Changing a helical minibinder against a mycobacterial regulator

The target is a putative transcriptional regulator from Mycolicibacterium brisbanense: MSAYPGIVRAPIPDAGATLAAAMLPRVDELAQVLVDRIRDNIEVYRSDDVVPPDDLYTSCRTNLEFMIRHVAHEPWLDLDAPRQTGRRRAEQGVPLAMVQTAFRHSFACMWEMIVTEAARTDTGHRR

The starting binder has 65 residues: MDLEEFLKEIEKDPDKVFLFDEYFDKKMEEFEKAENLDDRSKLIKEIILLEAVAGVAEYAKEKKK

The two are predicted to dock like this:
């Protein structure tokens, strides 16, 4: 019995699942990038008394994983993570507009990684 | 009404959170039908924003009674 490495002639490979497999091992790194970006761009998030650093990191990581797994059609157990984050930021006194801005940064970080990973895999396979 | 207009309405009046369920249901329906990476990524942006706004709005409404 032989395996054909590198290529499975499945009817339609899922590019999202392939990219998610490349992104998930790096989610801790991406979460730290996102924490830094949020704090650099949104003043209320620079106050450690309002949103503690470990709180921000945990929510960043959880919401990034939420987006990555759902884009990839992978099961994710914490289906209400973004809503719980939003509620918690409101409890901490973060204005709605700033919560929205932070989540837009979250998506931008994920999208930038998607584009980077797609370019890497496409370049490696097509050039 | 697009997503940014909807979010601005909720920002002005959090009590309008009841409009959220209809809009969210439509976006989830679109997401379930989307199969390619680009479409799913654009829709997940809208979904995560809607969910976060819902959490904020529900807390604000609870504080007002």

The site is largely helical, with a hydrophobic centre formed by target Met67, Pro82, Phe103 and Phe107. Target His70, Val71 and Trp111 lie toward one end, and Arg83, Arg87 and Leu96 toward the other. The binder lays its third helix along this surface. All structures and binding effects described here are predicted by computer, not measured at the bench. Each variant is made from the template, the best design so far, and replaces it only by coming out ahead.

The first variant pairs E51L with A60Y in helix 3, and predicted binding is stronger. Leu51 keeps the glutamate's contacts with target Pro82 and Arg83 and adds Phe66, a natural partner for a nonpolar side chain. Tyr60 reaches target Ala90, where alanine had no consistent contact. Either could be responsible, and both enter the template.

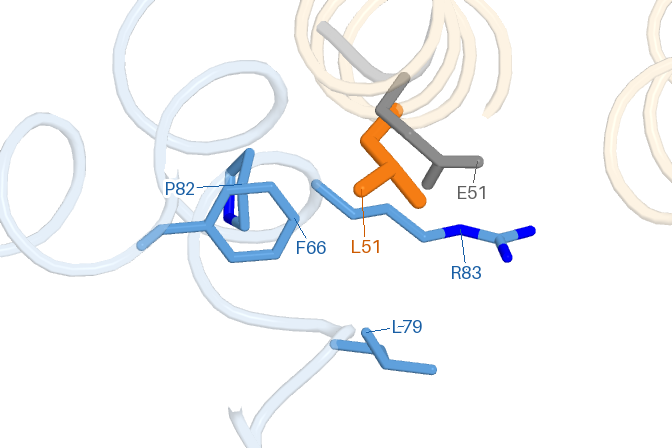
E51L beside target Phe66, Leu79, Pro82 and Arg83, with the old side chain gray, the new one orange and target residues blue. Dashes in these pictures mark polar contacts in a single prediction; the description keeps to bonds found in a majority of the models.

Y59R, near the end of helix 3, leaves predicted binding about the same. Arginine lies against target Arg87, Ala90 and Glu91 as tyrosine does, and adds a salt bridge to Glu91. Perhaps the nearby positive charge of Arg87 offsets that attraction.

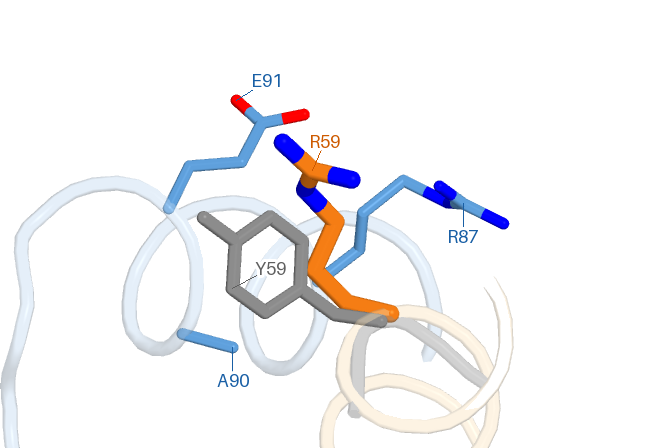
Y59R with target Arg87, Ala90 and Glu91.

In helix 1, E4Q makes no real difference to the prediction. A salt bridge to target Arg104 becomes a hydrogen bond, which suggests that a neutral polar partner serves about as well here.

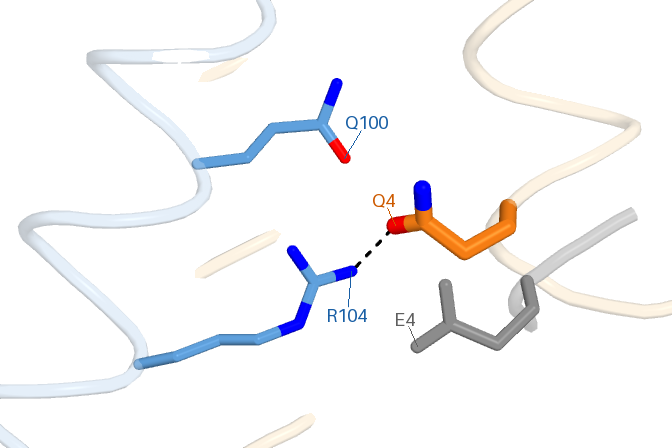
E4Q near target Gln100 and Arg104.

L37M, at the start of helix 3, comes out level in the prediction. Methionine keeps target Gly16 and trades Trp111 for Val71 and Ile114, apparently an even exchange of hydrophobic contacts.

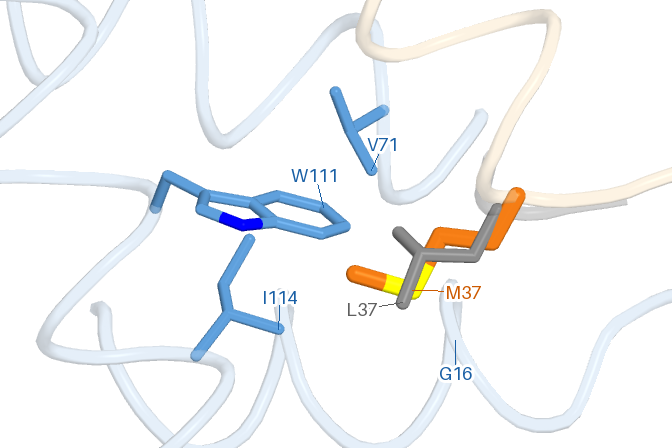
L37M among target Gly16, Val71, Trp111 and Ile114.

With K45H, I48V and G55V together in helix 3, predicted binding is far weaker. In the template, Lys45 rests on target Phe107, Ile48 nestles among target Asn63, Phe66, Met67, Pro82 and Phe103, and Gly55 just grazes the surface. The variant cannot be placed reliably, so its contacts are unknown. Shortening residue 48 or crowding position 55 could each contribute.

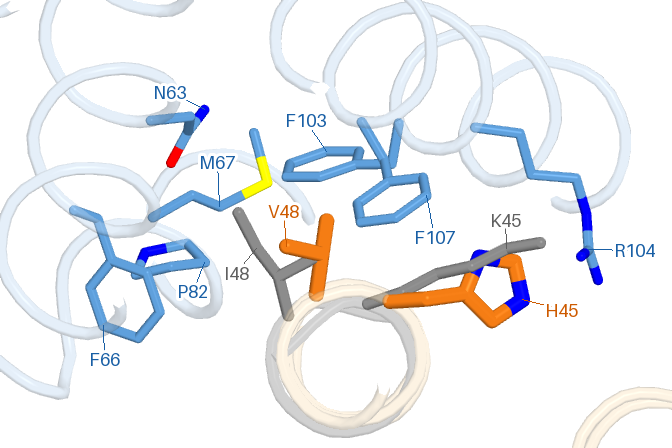
I48V and K45H laid onto the template's pose, near target Met67, Phe103, Arg104 and Phe107.

R40F with K45F, also in helix 3, is predicted to diminish binding. Phe45 removes a positive charge near target Arg104 and spreads across Met67, Phe107, Met110 and Trp111. Phe40 touches target Val71 but cannot make the arginine's hydrogen bonds to that residue's backbone and to His73. Those bonds may be worth more than the added packing.

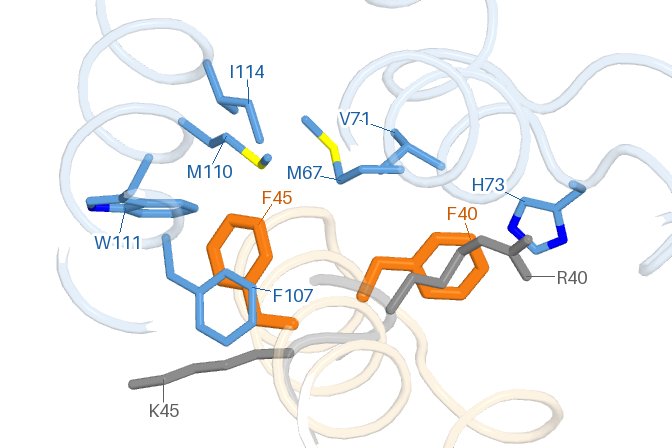
R40F and K45F with target Val71, His73, Phe107, Met110 and Trp111.

L7I, F31Y and L37F, one change in each helix, come out ahead in the prediction. Ile7 settles against target Leu96 and Gln100, where leucine made only glancing contact. Tyr31 stays on target His70 and adds a hydrogen bond to its backbone. The larger Phe37 retains target Gly16 and Trp111 while also covering Ala17, Val71 and Ile114. Fuller packing plausibly helps, and all three changes are kept.

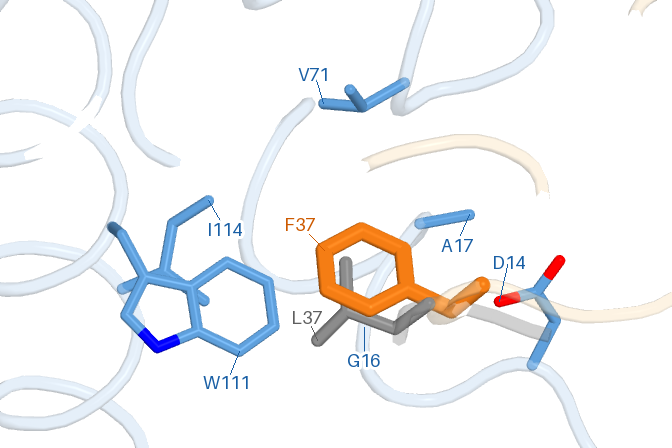
L37F among target Gly16, Ala17, Val71, Trp111 and Ile114.

A52L, midway along helix 3, is predicted to diminish binding sharply. Alanine sits against target Phe103, and leucine additionally reaches Pro82 and Thr85. Meanwhile, binder Ile44 loses target Met67 and Val71, as though the extra bulk were levering the helix out of its seat.

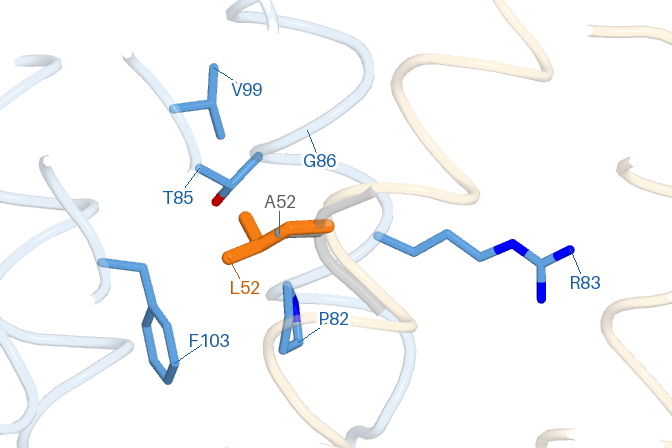
A52L facing target Pro82, Thr85 and Phe103.

Reverting the helix 2 tyrosine, Y31F, leaves predicted binding essentially unchanged. The hydrogen bond to the backbone of target His70 goes, but the ring contact stays. The hydroxyl thus seems dispensable, pointing to L7I, L37F or both for the earlier gain. The template keeps Tyr31.

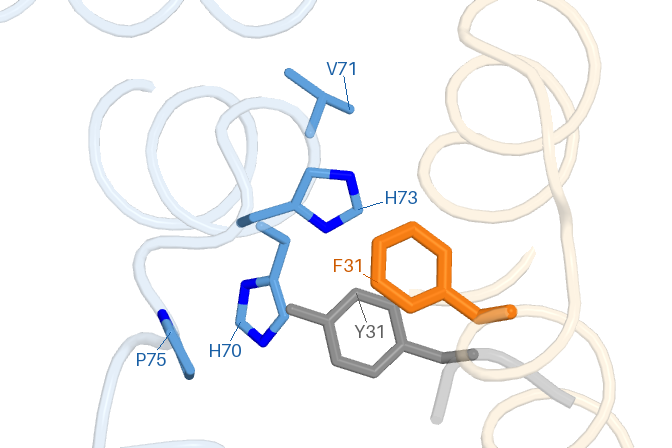
Y31F beside target His70, Val71, His73 and Pro75.

Combining D38S and S41I, early in helix 3, makes predicted binding much weaker. Residue 38 loses its faint contact with target Trp111, while residue 41 keeps that tryptophan but loses target Phe107. Binder Phe37 and Arg40 shed contacts too, including the arginine's bond to the target backbone. A branched isoleucine may not fit where serine does, though neither change is tested alone.

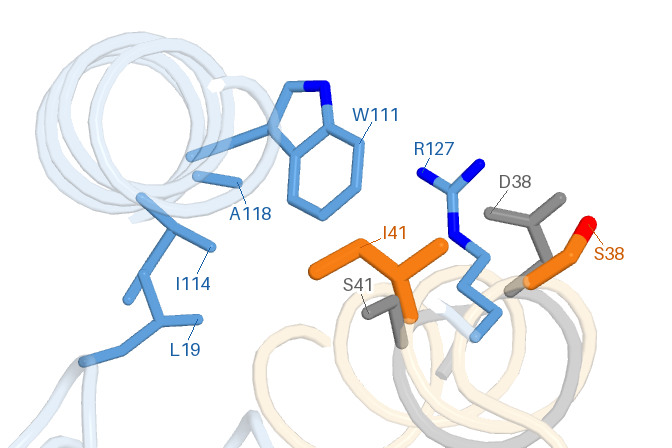
S41I and D38S near target Leu19, Trp111 and Ile114, with the old binder laid onto the new pose.

I44A, a turn further along, falls far behind in the prediction. Isoleucine spans target Met67, His70 and Val71, whereas alanine reaches only His70. With no other contacts shifting, lost hydrophobic packing is the likely cause.

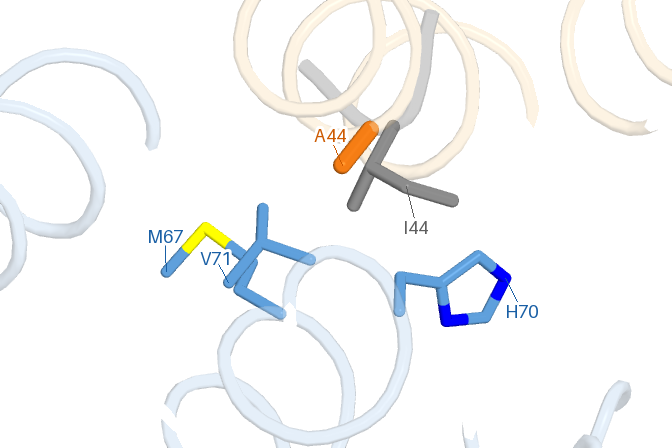
I44A against target Met67, His70 and Val71.

E58D, late in helix 3, is predicted to boost binding. Both acids form a salt bridge with target Arg83, but with aspartate, binder Ala54 also touches that arginine. The shorter side chain may hold it closer to the helix. Asp58 joins the template.

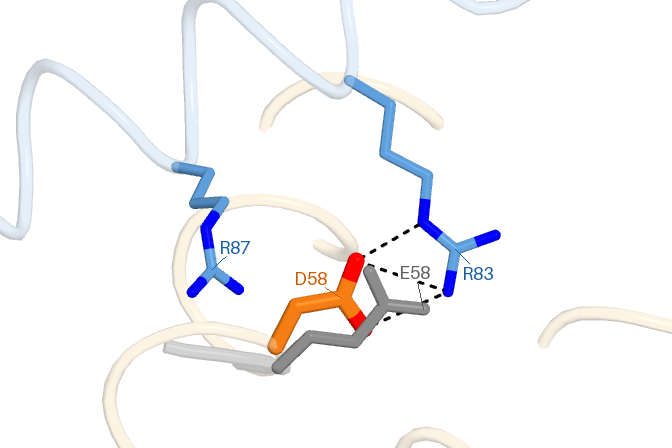
E58D with target Arg83 and Arg87.

Predicted binding is far weaker with Y31N, A52V and V56A. Asn31 hydrogen-bonds to target His70 but lacks the ring packing. Val52 adds target Pro82 and Gly86, putting bulk where leucine fared badly. Ala56 keeps only target Leu96, giving up Gly86, Ala90 and Val99. Crowding at one position and lost packing at two others could all play a part.

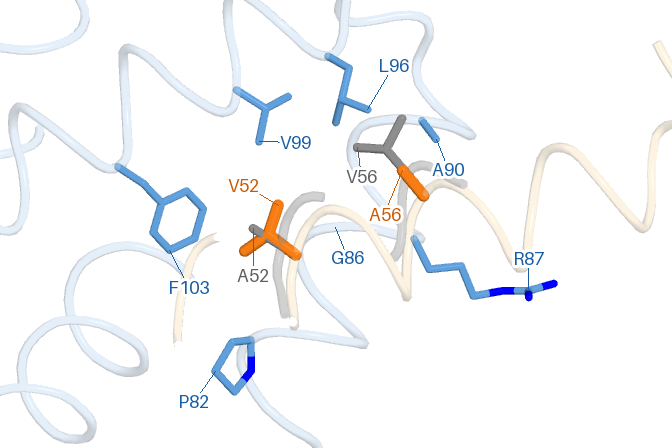
V56A and A52V among target Pro82, Gly86, Ala90, Leu96, Val99 and Phe103.

I48F, in the middle of helix 3, comes out behind in the prediction. The ring gains target Phe107 but loses Met67, and binder Arg40 lets go of target Val71. This pocket seems to suit the shape of isoleucine better than a larger, flat side chain.

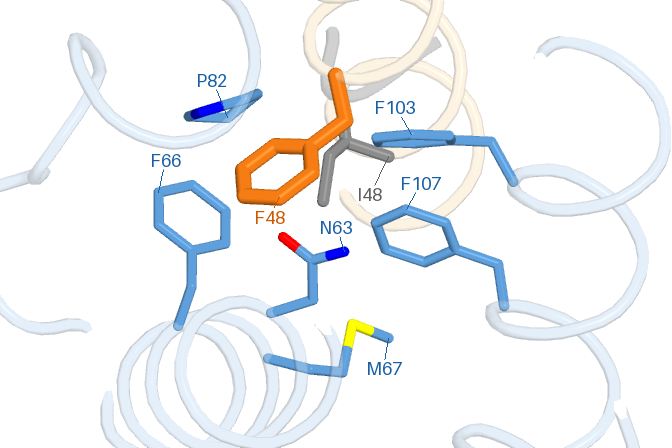
I48F surrounded by target Asn63, Phe66, Met67, Pro82, Phe103 and Phe107.

With Y23L in helix 2, predicted binding is stronger. Neither side chain makes a lasting contact with the target, and the only shift is that binder Phe37 leaves target Ala17, so the contacts do not explain the gain. An effect on the binder's own fold is possible. Leu23 is carried forward.

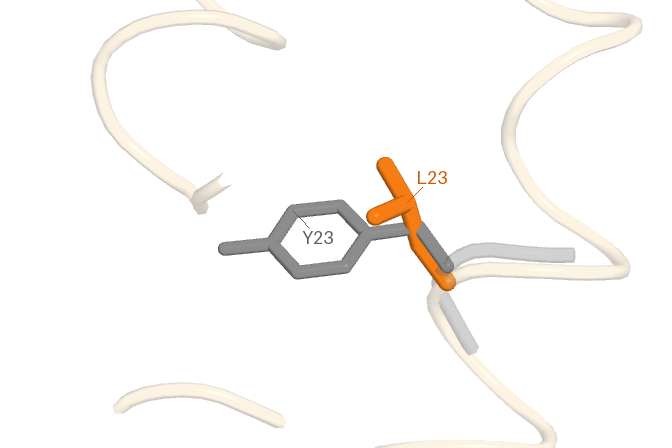
Y23L, with no target residue close enough to draw.

The reversal D58E is predicted to diminish binding. The salt bridge to target Arg83 survives and binder Tyr59 picks up target Arg87, but binder Ala54 no longer touches Arg83. This mirrors the earlier result and supports the idea that the acid's length matters.

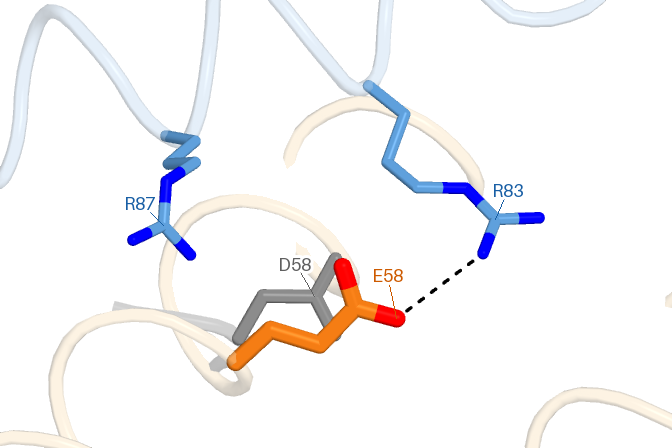
D58E with target Arg83 and Arg87.

F24L in helix 2, together with I47T and G55R in helix 3, comes out far behind in the prediction. Residue 24 only brushes the target either way. The smaller, polar Thr47 loses target Phe66. Arg55 lies against target Arg83 and Arg87, bringing like charges together, and binder Asp58 loses its salt bridge. Repulsion and lost packing are both plausible causes.

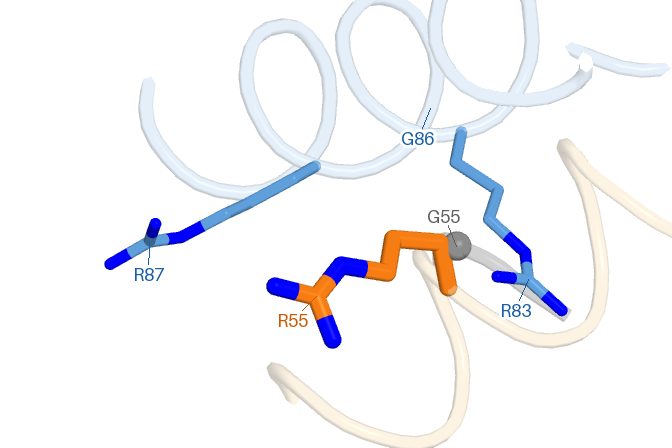
G55R beside target Arg83, Gly86 and Arg87.

F20E with I48W gives much weaker predicted binding. In helix 2, Glu20 loses the phenylalanine's contact with target Arg83. Trp48 hydrogen-bonds to target Asn63 and reaches Ser106 and Phe107 but leaves Phe66, while binder Leu51 and Arg40 also lose contacts. As with I48F, a large ring may unsettle the helix, although the change at 20 could share the blame.

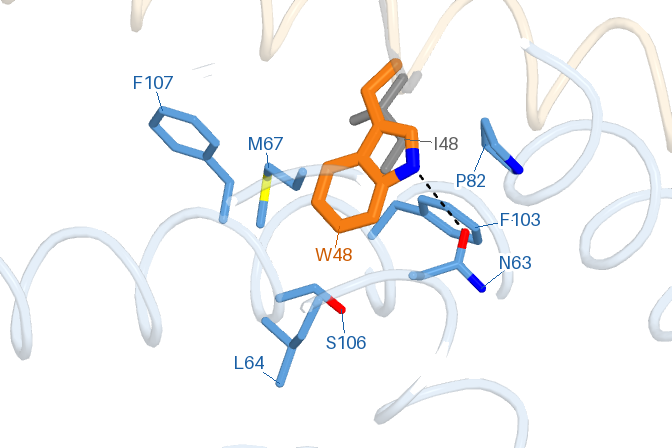
I48W among target Asn63, Met67, Pro82, Phe103, Ser106 and Phe107.

Y31F, F37D and R40L together come out behind in the prediction. Residue 31 moves from target His70 to Trp76. Asp37 puts a charge by a hydrophobic patch and merely skims target Trp111. Leu40 forfeits the arginine's salt bridge to target Asp14 and its hydrogen bond to the Val71 backbone. Since Y31F alone was neutral, the other two changes are the likelier causes.

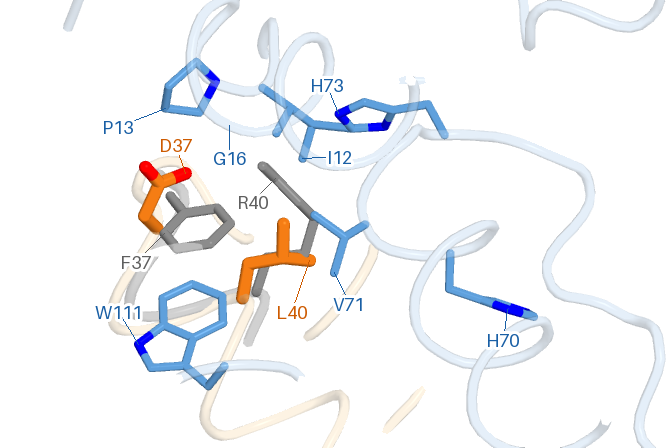
F37D and R40L near target Ile12, Gly16, Val71, His73 and Trp111.

The best design carries L7I, Y23L, F31Y, L37F, E51L, E58D and A60Y. Its interface is modelled with confidence, and its predicted binding is far stronger than that of the starting binder.

Its sequence is: MDLEEFIKEIEKDPDKVFLFDELFDKKMEEYEKAENFDDRSKLIKEIILLLAVAGVADYYKEKKK

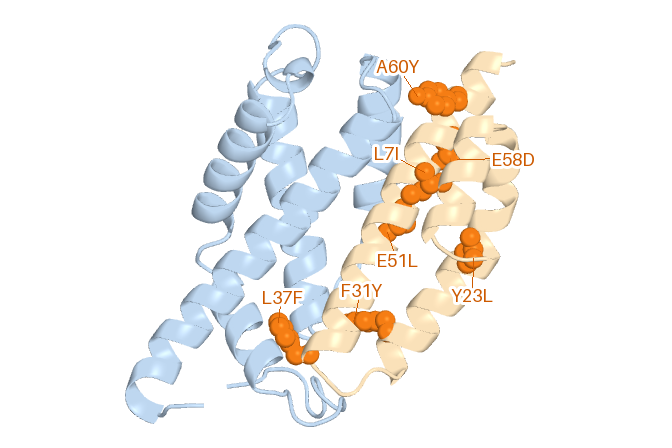
The final complex, with the target pale blue, the binder pale orange and side chains that differ from the start as orange spheres.

For this target, the predictions favor a helix whose hydrophobic face is closely matched in size to the site. On the binder, that means isoleucine at 44 and 48 and a small alanine at 52. Combined changes also point, less directly, to Phe37, Leu51 and Val56 for packing, and to small residues at 41 and 55. Around that face, the favored designs keep Arg40 bonded to the backbone of target Val71, an aromatic ring at 31 against target His70, and aspartate rather than glutamate at 58 to meet target Arg83. Away from the interface, leucine is preferred to tyrosine at binder position 23.

The predictions argue against trimming binder residue 44, enlarging 52 or putting an aromatic ring at 48, and more tentatively against an acid at 37 or a positive charge at 55. Extra contacts alone are a poor guide: several bulkier side chains touch more of the target, yet their neighbours lose hold and predicted binding is weaker.